# Mutating a nanobody against Pseudomonas heme oxygenase

The target is heme oxygenase from Pseudomonas: MPETTESDLRIPSALTALRLATQAEHSALDQNLPLQRDDFAHADYLNYISRVSGWLKPLEATLWASPWPALADAGQRAGKLAWIEADLLEGGWSRAQVDAIPVCPYVPQASDDARRFGIAYVLEGSTLGSSFLFRRLQPRLAPLPLHWLLGYGAATGPLWKSFIRRLEEQLSEAAQIEAASAAAREAFESFSRWVVRGESA

The starting nanobody, numbered sequentially rather than by an antibody scheme: DVQLVESGGGLVQAGGSLRLSCAASGFTFSDHIMYWGRQAPGKGREWVSGIADDGSLTAYAKSVKGRFTISRDNAKNTLYLQMNNLKPEDTALYYCARDSPDGIGAYYWGQGTQVTVSS

In silico complex, binder last:
Amino acid sequence: MPETTESDLRIPSALTALRLATQAEHSALDQNLPLQRDDFAHADYLNYISRVSGWLKPLEATLWASPWPALADAGQRAGKLAWIEADLLEGGWSRAQVDAIPVCPYVPQASDDARRFGIAYVLEGSTLGSSFLFRRLQPRLAPLPLHWLLGYGAATGPLWKSFIRRLEEQLSEAAQIEAASAAAREAFESFSRWVVRGESA
Amino acid sequence: DVQLVESGGGLVQAGGSLRLSCAASGFTFSDHIMYWGRQAPGKGREWVSGIADDGSLTAYAKSVKGRFTISRDNAKNTLYLQMNNLKPEDTALYYCARDSPDGIGAYYWGQGTQVTVSS
């Protein structure tokens, strides 16, 4: 690796690059989420997370399909779909209804480790925003358990920190950071199309 | 006490230019990603632009790309937004924002400076 002095241009961190590359999509999504409505109720939550599950299922499939040595705790992070399905079933949906949820056909593919980290960045980052929403919505949506919003619970902060550490260790070159950023933008765009705008397959 | 104080807004004709400033204090400015956002009357907040802690990367909303330029001077703890070829739809309250300590989004917002673009 070439030696770099303090006066030389330094490579920006992968986290910094990802945050900047996806901020427009993230901000637009935050402004349009149905959870922001004052009249958001039980049925609205169940319908929302059912749509989210259709997006999440193929995304988790591509993300966890093979071993991931670069992210040693990947097993702890897999299976967020189970949070949604638990909420649906406890909210009165049958297994048949859950199994019949349409699946989004245009999610990004985790075709290399850099793109894999970009997709996971979106999923792991969503757990932080969900923790805030959990506290705001829990009293209004009780007795729904809101597993999807609760996420990791108290472990959310530590798991985010450790994920970011691995991400920055593994994404050290500009091409890797660019690939991760592209995948992250694709994840946000597919979510917006599928969940917010309701586009069909 | 985190403080972000915007200035440089005003009334300008369509096609004109303005340069906004954001004076930051109460934190180590050079450790943080900084953003500009805006809010038009009756609308939600819209992200406009962001810049890495050392200035090495910038990003822009599609609606302003090519017309606006974000920059920073870490020695002066100041963030800037050069706005060129202004349009009536750029009329908004513009405010700067600092990222969170945990790296999750923007959390501190200034009070803003009004930009009004007349046709």

All structures and effects on binding here are computed predictions, not measurements.

## CDR3 and the target surface around R19

Trial 1 is G103→R + I104→N + A106→I in the binder's CDR3. G103 grazes target R19, I104 rests on target L128, and A106 has no stable contact. With these mutations, the nanobody is predicted to bind more strongly, and it becomes the current lead.

R103 now lies against target F132, and I106 just reaches target Q23. N104 hydrogen-bonds to target R19 and Y121 and sits against target W160. An amide can satisfy polar partners that isoleucine cannot, which may help, but this trial cannot divide the credit.

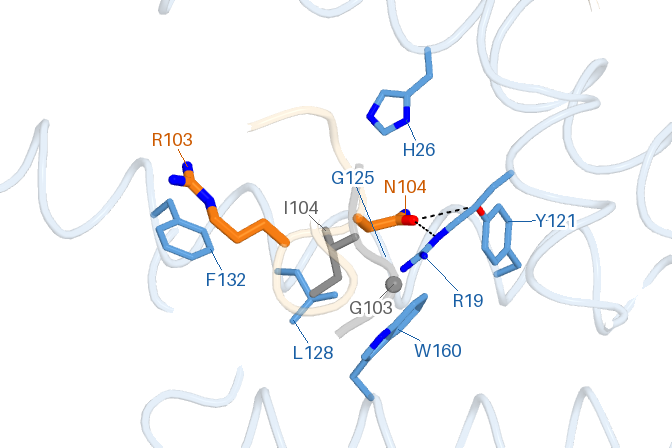
I104→N and G103→R, with old side chains in gray, new ones in orange, and target residues including R19, Y121, F132 and W160 in blue. Here and below, any dashes link polar atoms that lie close in one sampled model; the text goes by what most predictions agree on, which may be fewer bonds.

Trial 2 is G105→D, at a CDR3 glycine with no lasting target contact. If it is introduced, predicted binding improves, so it carries forward. D105 makes a backbone hydrogen bond to target R19, while binder P101 loses its own and binder D99 settles against that arginine. Replacing a flexible glycine may steady the loop enough to offset placing an acid near target D30.

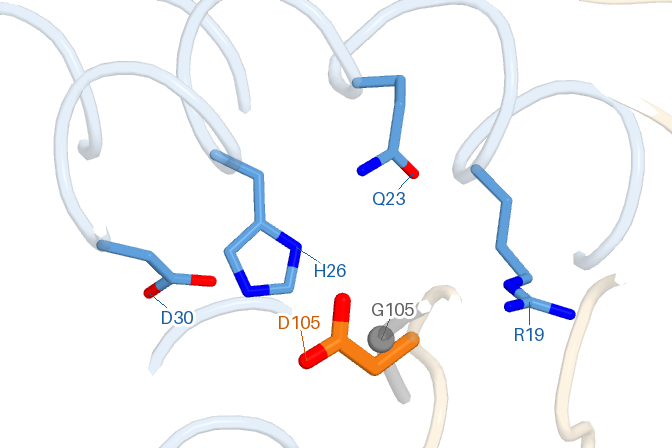
G105→D with target R19, Q23, H26 and D30.

Trial 3 is S56→D + N104→S + D105→I. In CDR2, S56 hydrogen-bonds to the backbone of target R10. N104 bonds to target R19 and Y121, and D105 has its backbone bond to target R19. If these go ahead, the current lead is expected to remain by far the better binder. The variant has no reliable pose to inspect. Serine may be too short to replace the amide, but any of the mutations could be responsible.

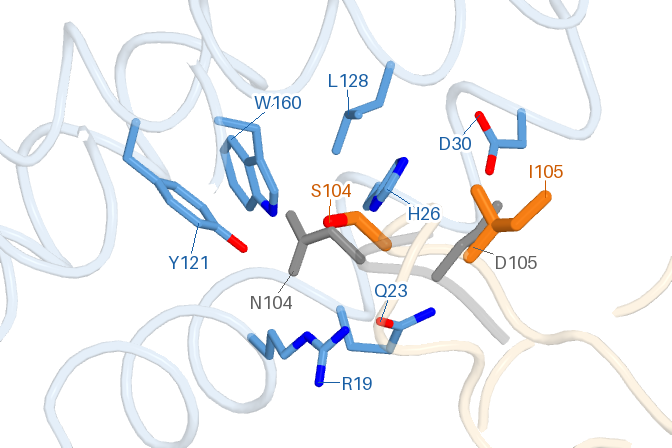
N104→S and D105→I with target residues including R19, D30, Y121 and W160.

Trial 4 is D99→M, at a CDR3 aspartate that lies against target R19 and forms a salt bridge with it. Mutated this way, the nanobody is predicted to bind much less strongly, and the current lead stays.

M99 still touches target R19, but without the charge pairing. Backbone bonding to that arginine moves from binder D105 to P101 and R103, and binder N104 no longer packs against target Y121. In this sequence, the acid seems to help organize the loop.

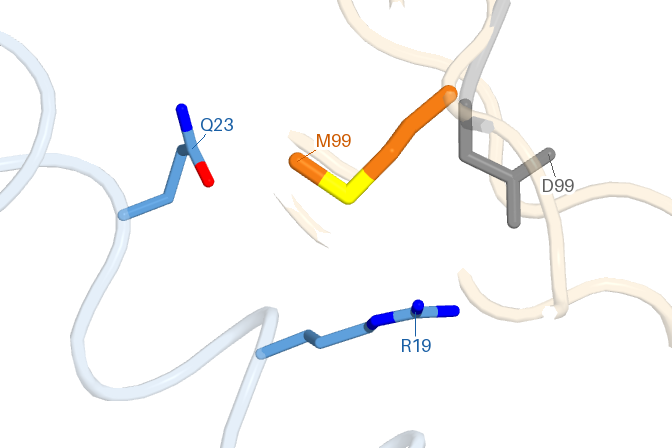
D99→M with target R19 and Q23.

Trial 5 is N104→Y. The asparagine hydrogen-bonds to target R19 and Y121 and nestles against both and target W160. With tyrosine introduced, modelled binding weakens, so N104 stays. Y104 only brushes target L128, the nanobody shifts, and binder D105 and I106 lose contacts with target R19 and Q23, respectively. The ring is probably too bulky for the amide's place.

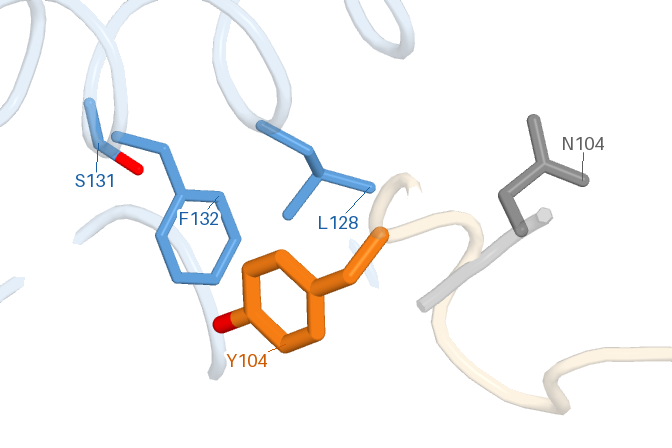
N104→Y with target L128, S131 and F132, the old binder overlaid on the new pose.

Trial 6 is D99→F + N104→I + I106→A. D99 pairs with target R19, N104 bonds to target R19 and Y121, and I106 leans on target Q23. If this set goes ahead, the current lead is predicted to be the much stronger binder, and it is kept. No dependable pose emerges. Losing polar groups around target R19 is a plausible cause, though the individual effects are unresolved.

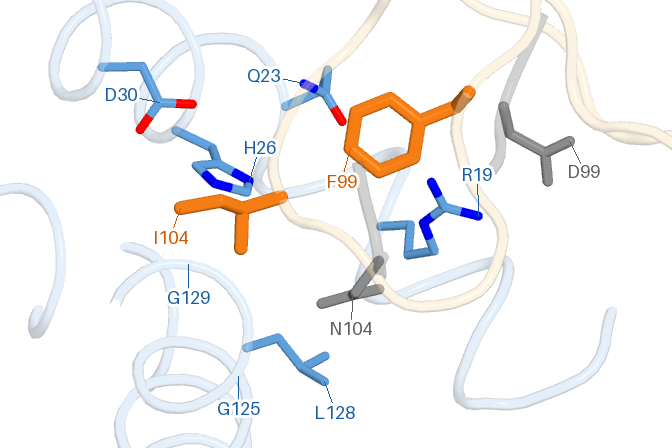
N104→I and D99→F, overlaid on the earlier design's pose, with target residues including R19, Q23 and L128.

Trial 7 is N104→V, replacing the amide that links target R19 and Y121 with a small, branched hydrocarbon. So mutated, the nanobody is expected to bind far less strongly, and the mutation is dropped. V104 contacts target L128 and W160, but its side chain cannot hydrogen-bond. Binder D105 also loses its bond to target R19, although binder S100 gains one. Similar size is apparently not enough at this position.

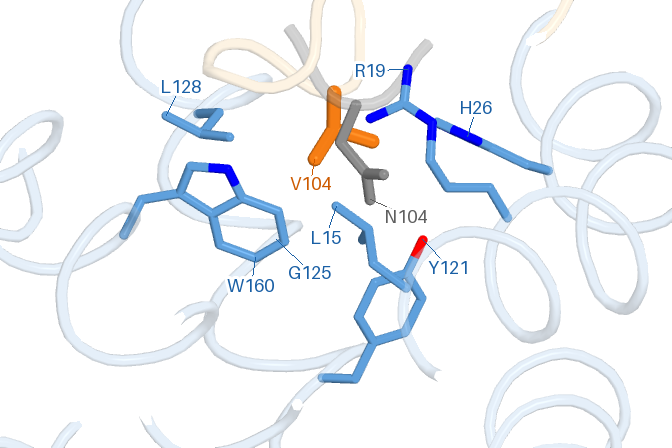
N104→V with target residues including R19, Y121, L128 and W160.

Trial 8 is N104→M, exchanging the same bonds to target R19 and Y121 for a long, flexible side chain. If it is introduced, computed binding weakens, and the current lead stands.

M104 fits against target H26, Y121, G125, L128 and W160. Binder Y107 gains a hydrogen bond to target Q23, while binder D105 loses its bond to target R19. This broad packing may explain why methionine costs less than valine, yet it does not seem to replace the polar bonds.

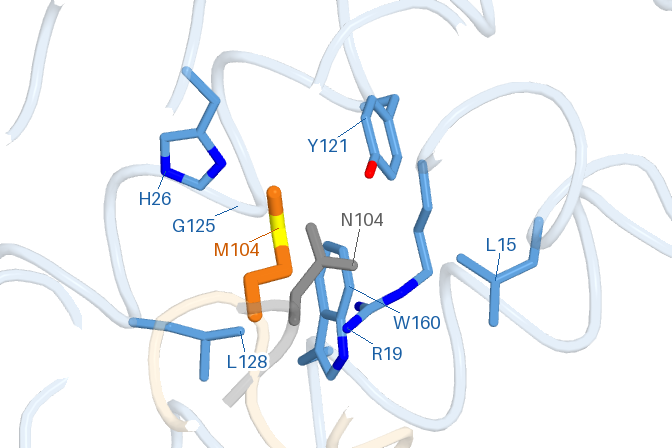
N104→M with target residues including H26, Y121, G125, L128 and W160.

Trial 9 is D99→K, reversing the charge of the residue paired with target R19. If it goes ahead, the current lead remains the better binder by a wide predicted margin. The variant cannot be placed on the target with confidence. Repulsion between lysine and arginine is a reasonable guess at the cause.

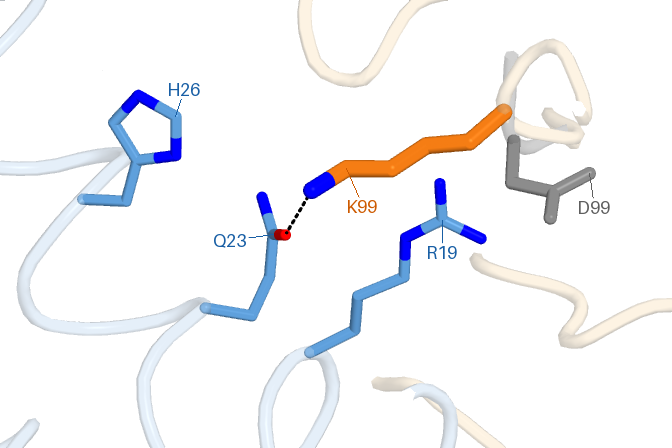
D99→K with target R19, Q23 and H26.

Trial 10 is Y107→G, at a CDR3 tyrosine with no consistent target contact. With this mutation, the nanobody is predicted to bind more strongly and becomes the current lead. G107 has no steady contact either, but binder D105 now hydrogen-bonds to target Q23 and rests against target H26. The effect looks indirect: removing the ring or freeing the backbone may let the loop seat better.

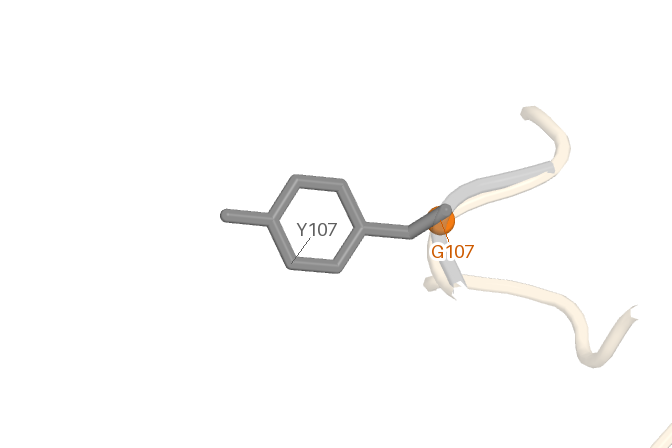
Y107→G, with no target residue near enough to draw.

## CDR1 and CDR2 alongside CDR3

Trial 11 is I51→L + D99→Y + P101→Q. I51 in CDR2 grazes target L20, D99 pairs with target R19, and P101 lightly touches target R19 and W160. If these are introduced, predicted binding weakens sharply, so none is kept.

In a shifted pose, L51 still grazes target L20, and Y99 lies on target R19. Q101 meets target L15 and I164 and makes a backbone bond to target W160. These gains probably fail to repay the losses, which include the salt bridge, binder N104's bond to target Y121 and binder L57's packing against target L20.

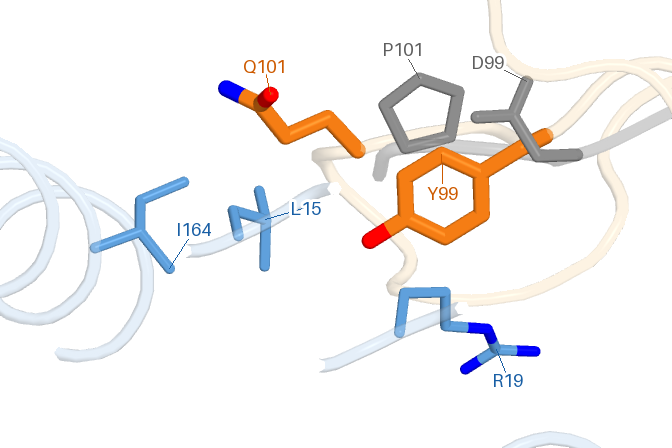
P101→Q and D99→Y with target L15, R19 and I164.

Trial 12 is A52→E + N104→M + I106→L. A52 in CDR2 skims target T16 and L20, N104 bonds to target R19 and Y121, and I106 rests on target Q23. Should these go ahead, the current lead is expected to bind far better, and it stays. There is no trustworthy pose. N104→M was unfavorable alone in an earlier design, and a glutamate beside the nonpolar target L20 may add to the cost.

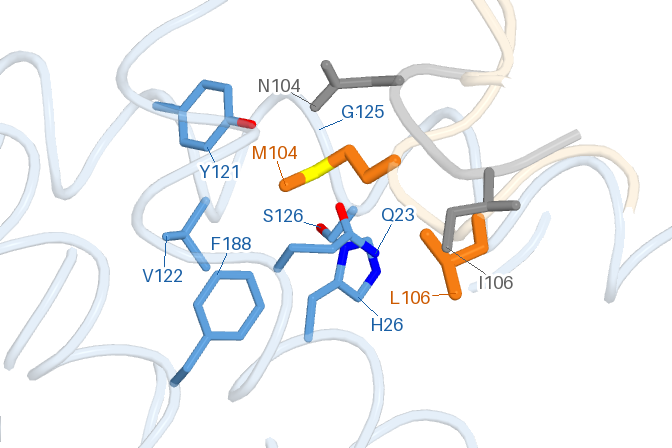
N104→M and I106→L with target residues including Q23, H26 and Y121.

Trial 13 is D31→E, at a CDR1 position with no stable target contact. Mutated here, the nanobody is predicted to bind about as strongly, and the current lead keeps D31. E31 finds no steady partner either, as one might expect when an acid outside the contact surface simply grows a little longer.

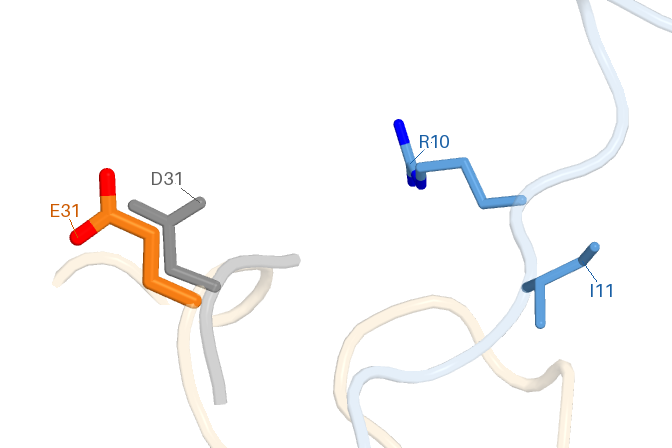
D31→E with target R10 and I11.

Trial 14 is D53→L, at a CDR2 aspartate that has no persistent contact with the target. If leucine is introduced, modelled binding weakens, so D53 stays. L53 only brushes target T16, and the contacts do not explain the loss. The aspartate may support the shape of its own loop.

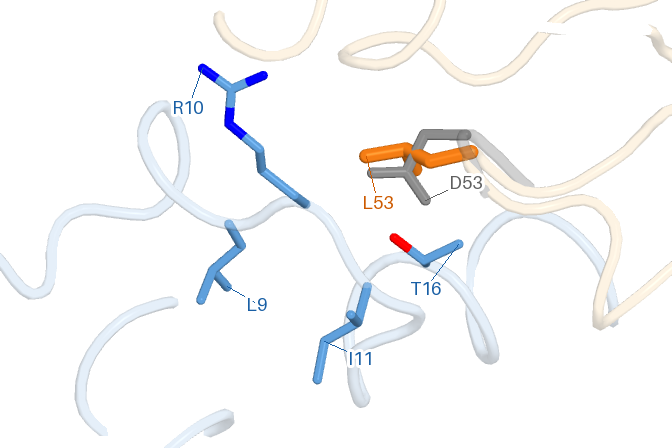
D53→L with target L9, R10, I11 and T16.

Trial 15 is H32→Y + D99→M + S100→D. Neither H32 in CDR1 nor S100 in CDR3 has a steady target contact, while D99 forms the salt bridge to target R19. If these go ahead, the current lead is predicted to be outperformed, and the variant takes its place.

M99 lies against target R19, Y32 and D100 have no firm target contact, and binder N104 stops packing against that arginine but keeps its hydrogen bond. D99→M alone was very costly in trial 4, so context matters. Perhaps D100 restores negative charge to the loop, although Y32 or the earlier Y107→G could also contribute.

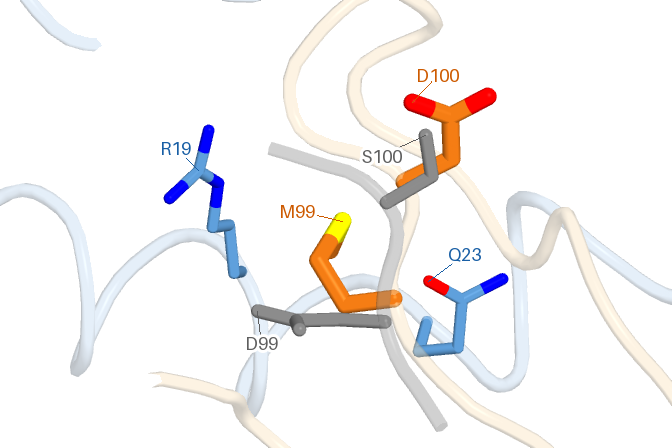
D99→M and S100→D with target R19 and Q23.

Trial 16 is I51→G + A52→D + N104→T. I51 and A52 lightly touch target L20, and A52 also skims target T16. N104 bonds to target R19 and Y121 and sits against target W160. With these mutations, the nanobody is expected to bind far less strongly, and all are discarded. The pose is too uncertain to read. Glycine might loosen CDR2, aspartate might suit the nonpolar patch poorly, and threonine might fall short of the amide's partners.

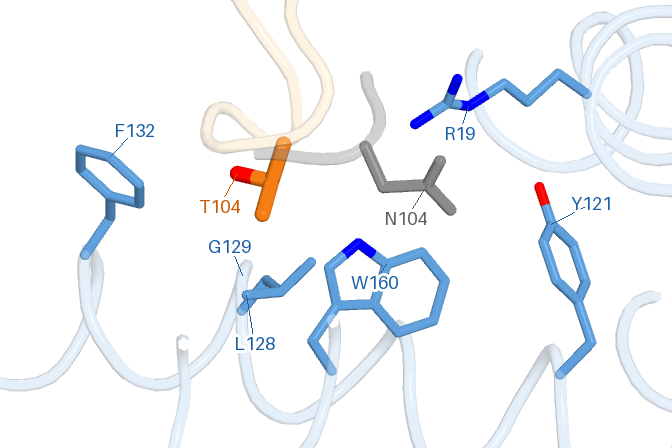
N104→T, overlaid on the earlier design's pose, with target residues including R19, Y121 and W160.

Trial 17 is M99→D, restoring the original residue where methionine now rests on target R19. If it is introduced, predicted binding weakens greatly, so M99 stays.

The nanobody shifts, and D99 pairs with target R135 instead. Binder Y35 loses its hydrogen bond to target Q23, binder D54 its salt bridge to target R10, and binder L57 its contact with target P12. This isolates methionine as the favored of the two in this background, possibly because adjacent acids at 99 and 100 repel and reshape the loop.

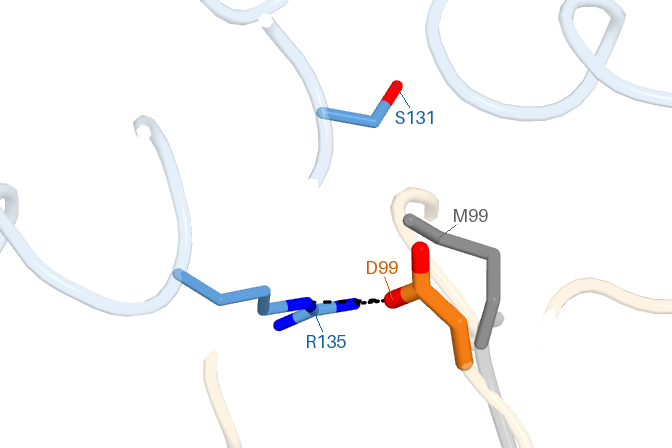
M99→D with target S131 and R135, the old binder overlaid on the new pose.

## The whole interface

The best design overall comes from trial 15: DVQLVESGGGLVQAGGSLRLSCAASGFTFSDYIMYWGRQAPGKGREWVSGIADDGSLTAYAKSVKGRFTISRDNAKNTLYLQMNNLKPEDTALYYCARMDPDRNDIGYWGQGTQVTVSS

It carries H32→Y + D99→M + S100→D + G103→R + I104→N + G105→D + A106→I + Y107→G. It is predicted to bind far more strongly than the starting nanobody, with a confidently modelled interface.

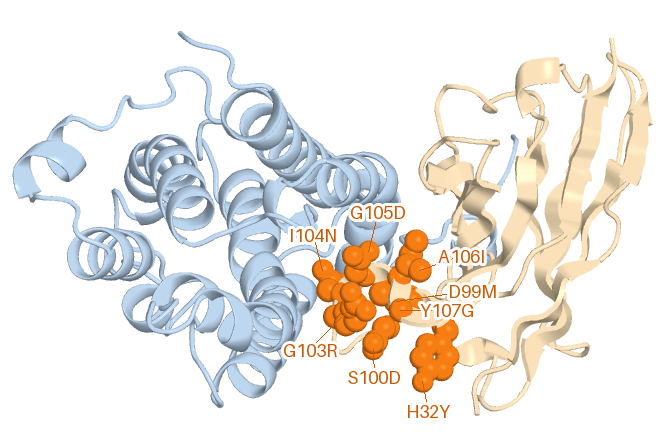
The final complex, with the target in pale blue, the binder in pale orange, and side chains that differ from the start as orange spheres.

The predictions favor keeping the nonpolar contacts present from the start: binder I33, L57 and A59 around target L20, and binder W47 on target Q23 and A24. Polar links run from binder Y35 to target Q23, binder D54 to target R10, and the backbone of binder R45 to target Q31. None of these positions was mutated, so their value is inferred from the structures.

In CDR3, the clearest preference is asparagine at binder position 104, a compact amide that bonds to target R19 and Y121 beside target W160. Aspartate is favored over glycine at 105, and glycine over tyrosine at 107. Binder R103 contributes packing against target F132, though it was never tested alone. Position 99 faces target R19 and should be chosen together with its neighbors: aspartate is favored with binder H32 and S100, and methionine in the later design with Y32 and D100.

The predictions argue against hydrophobic or aromatic replacements at binder position 104, lysine at 99, acids at both 99 and 100, and leucine at 53. Aromatics at 99 and acids at 52 also look risky, although they appeared only alongside other mutations.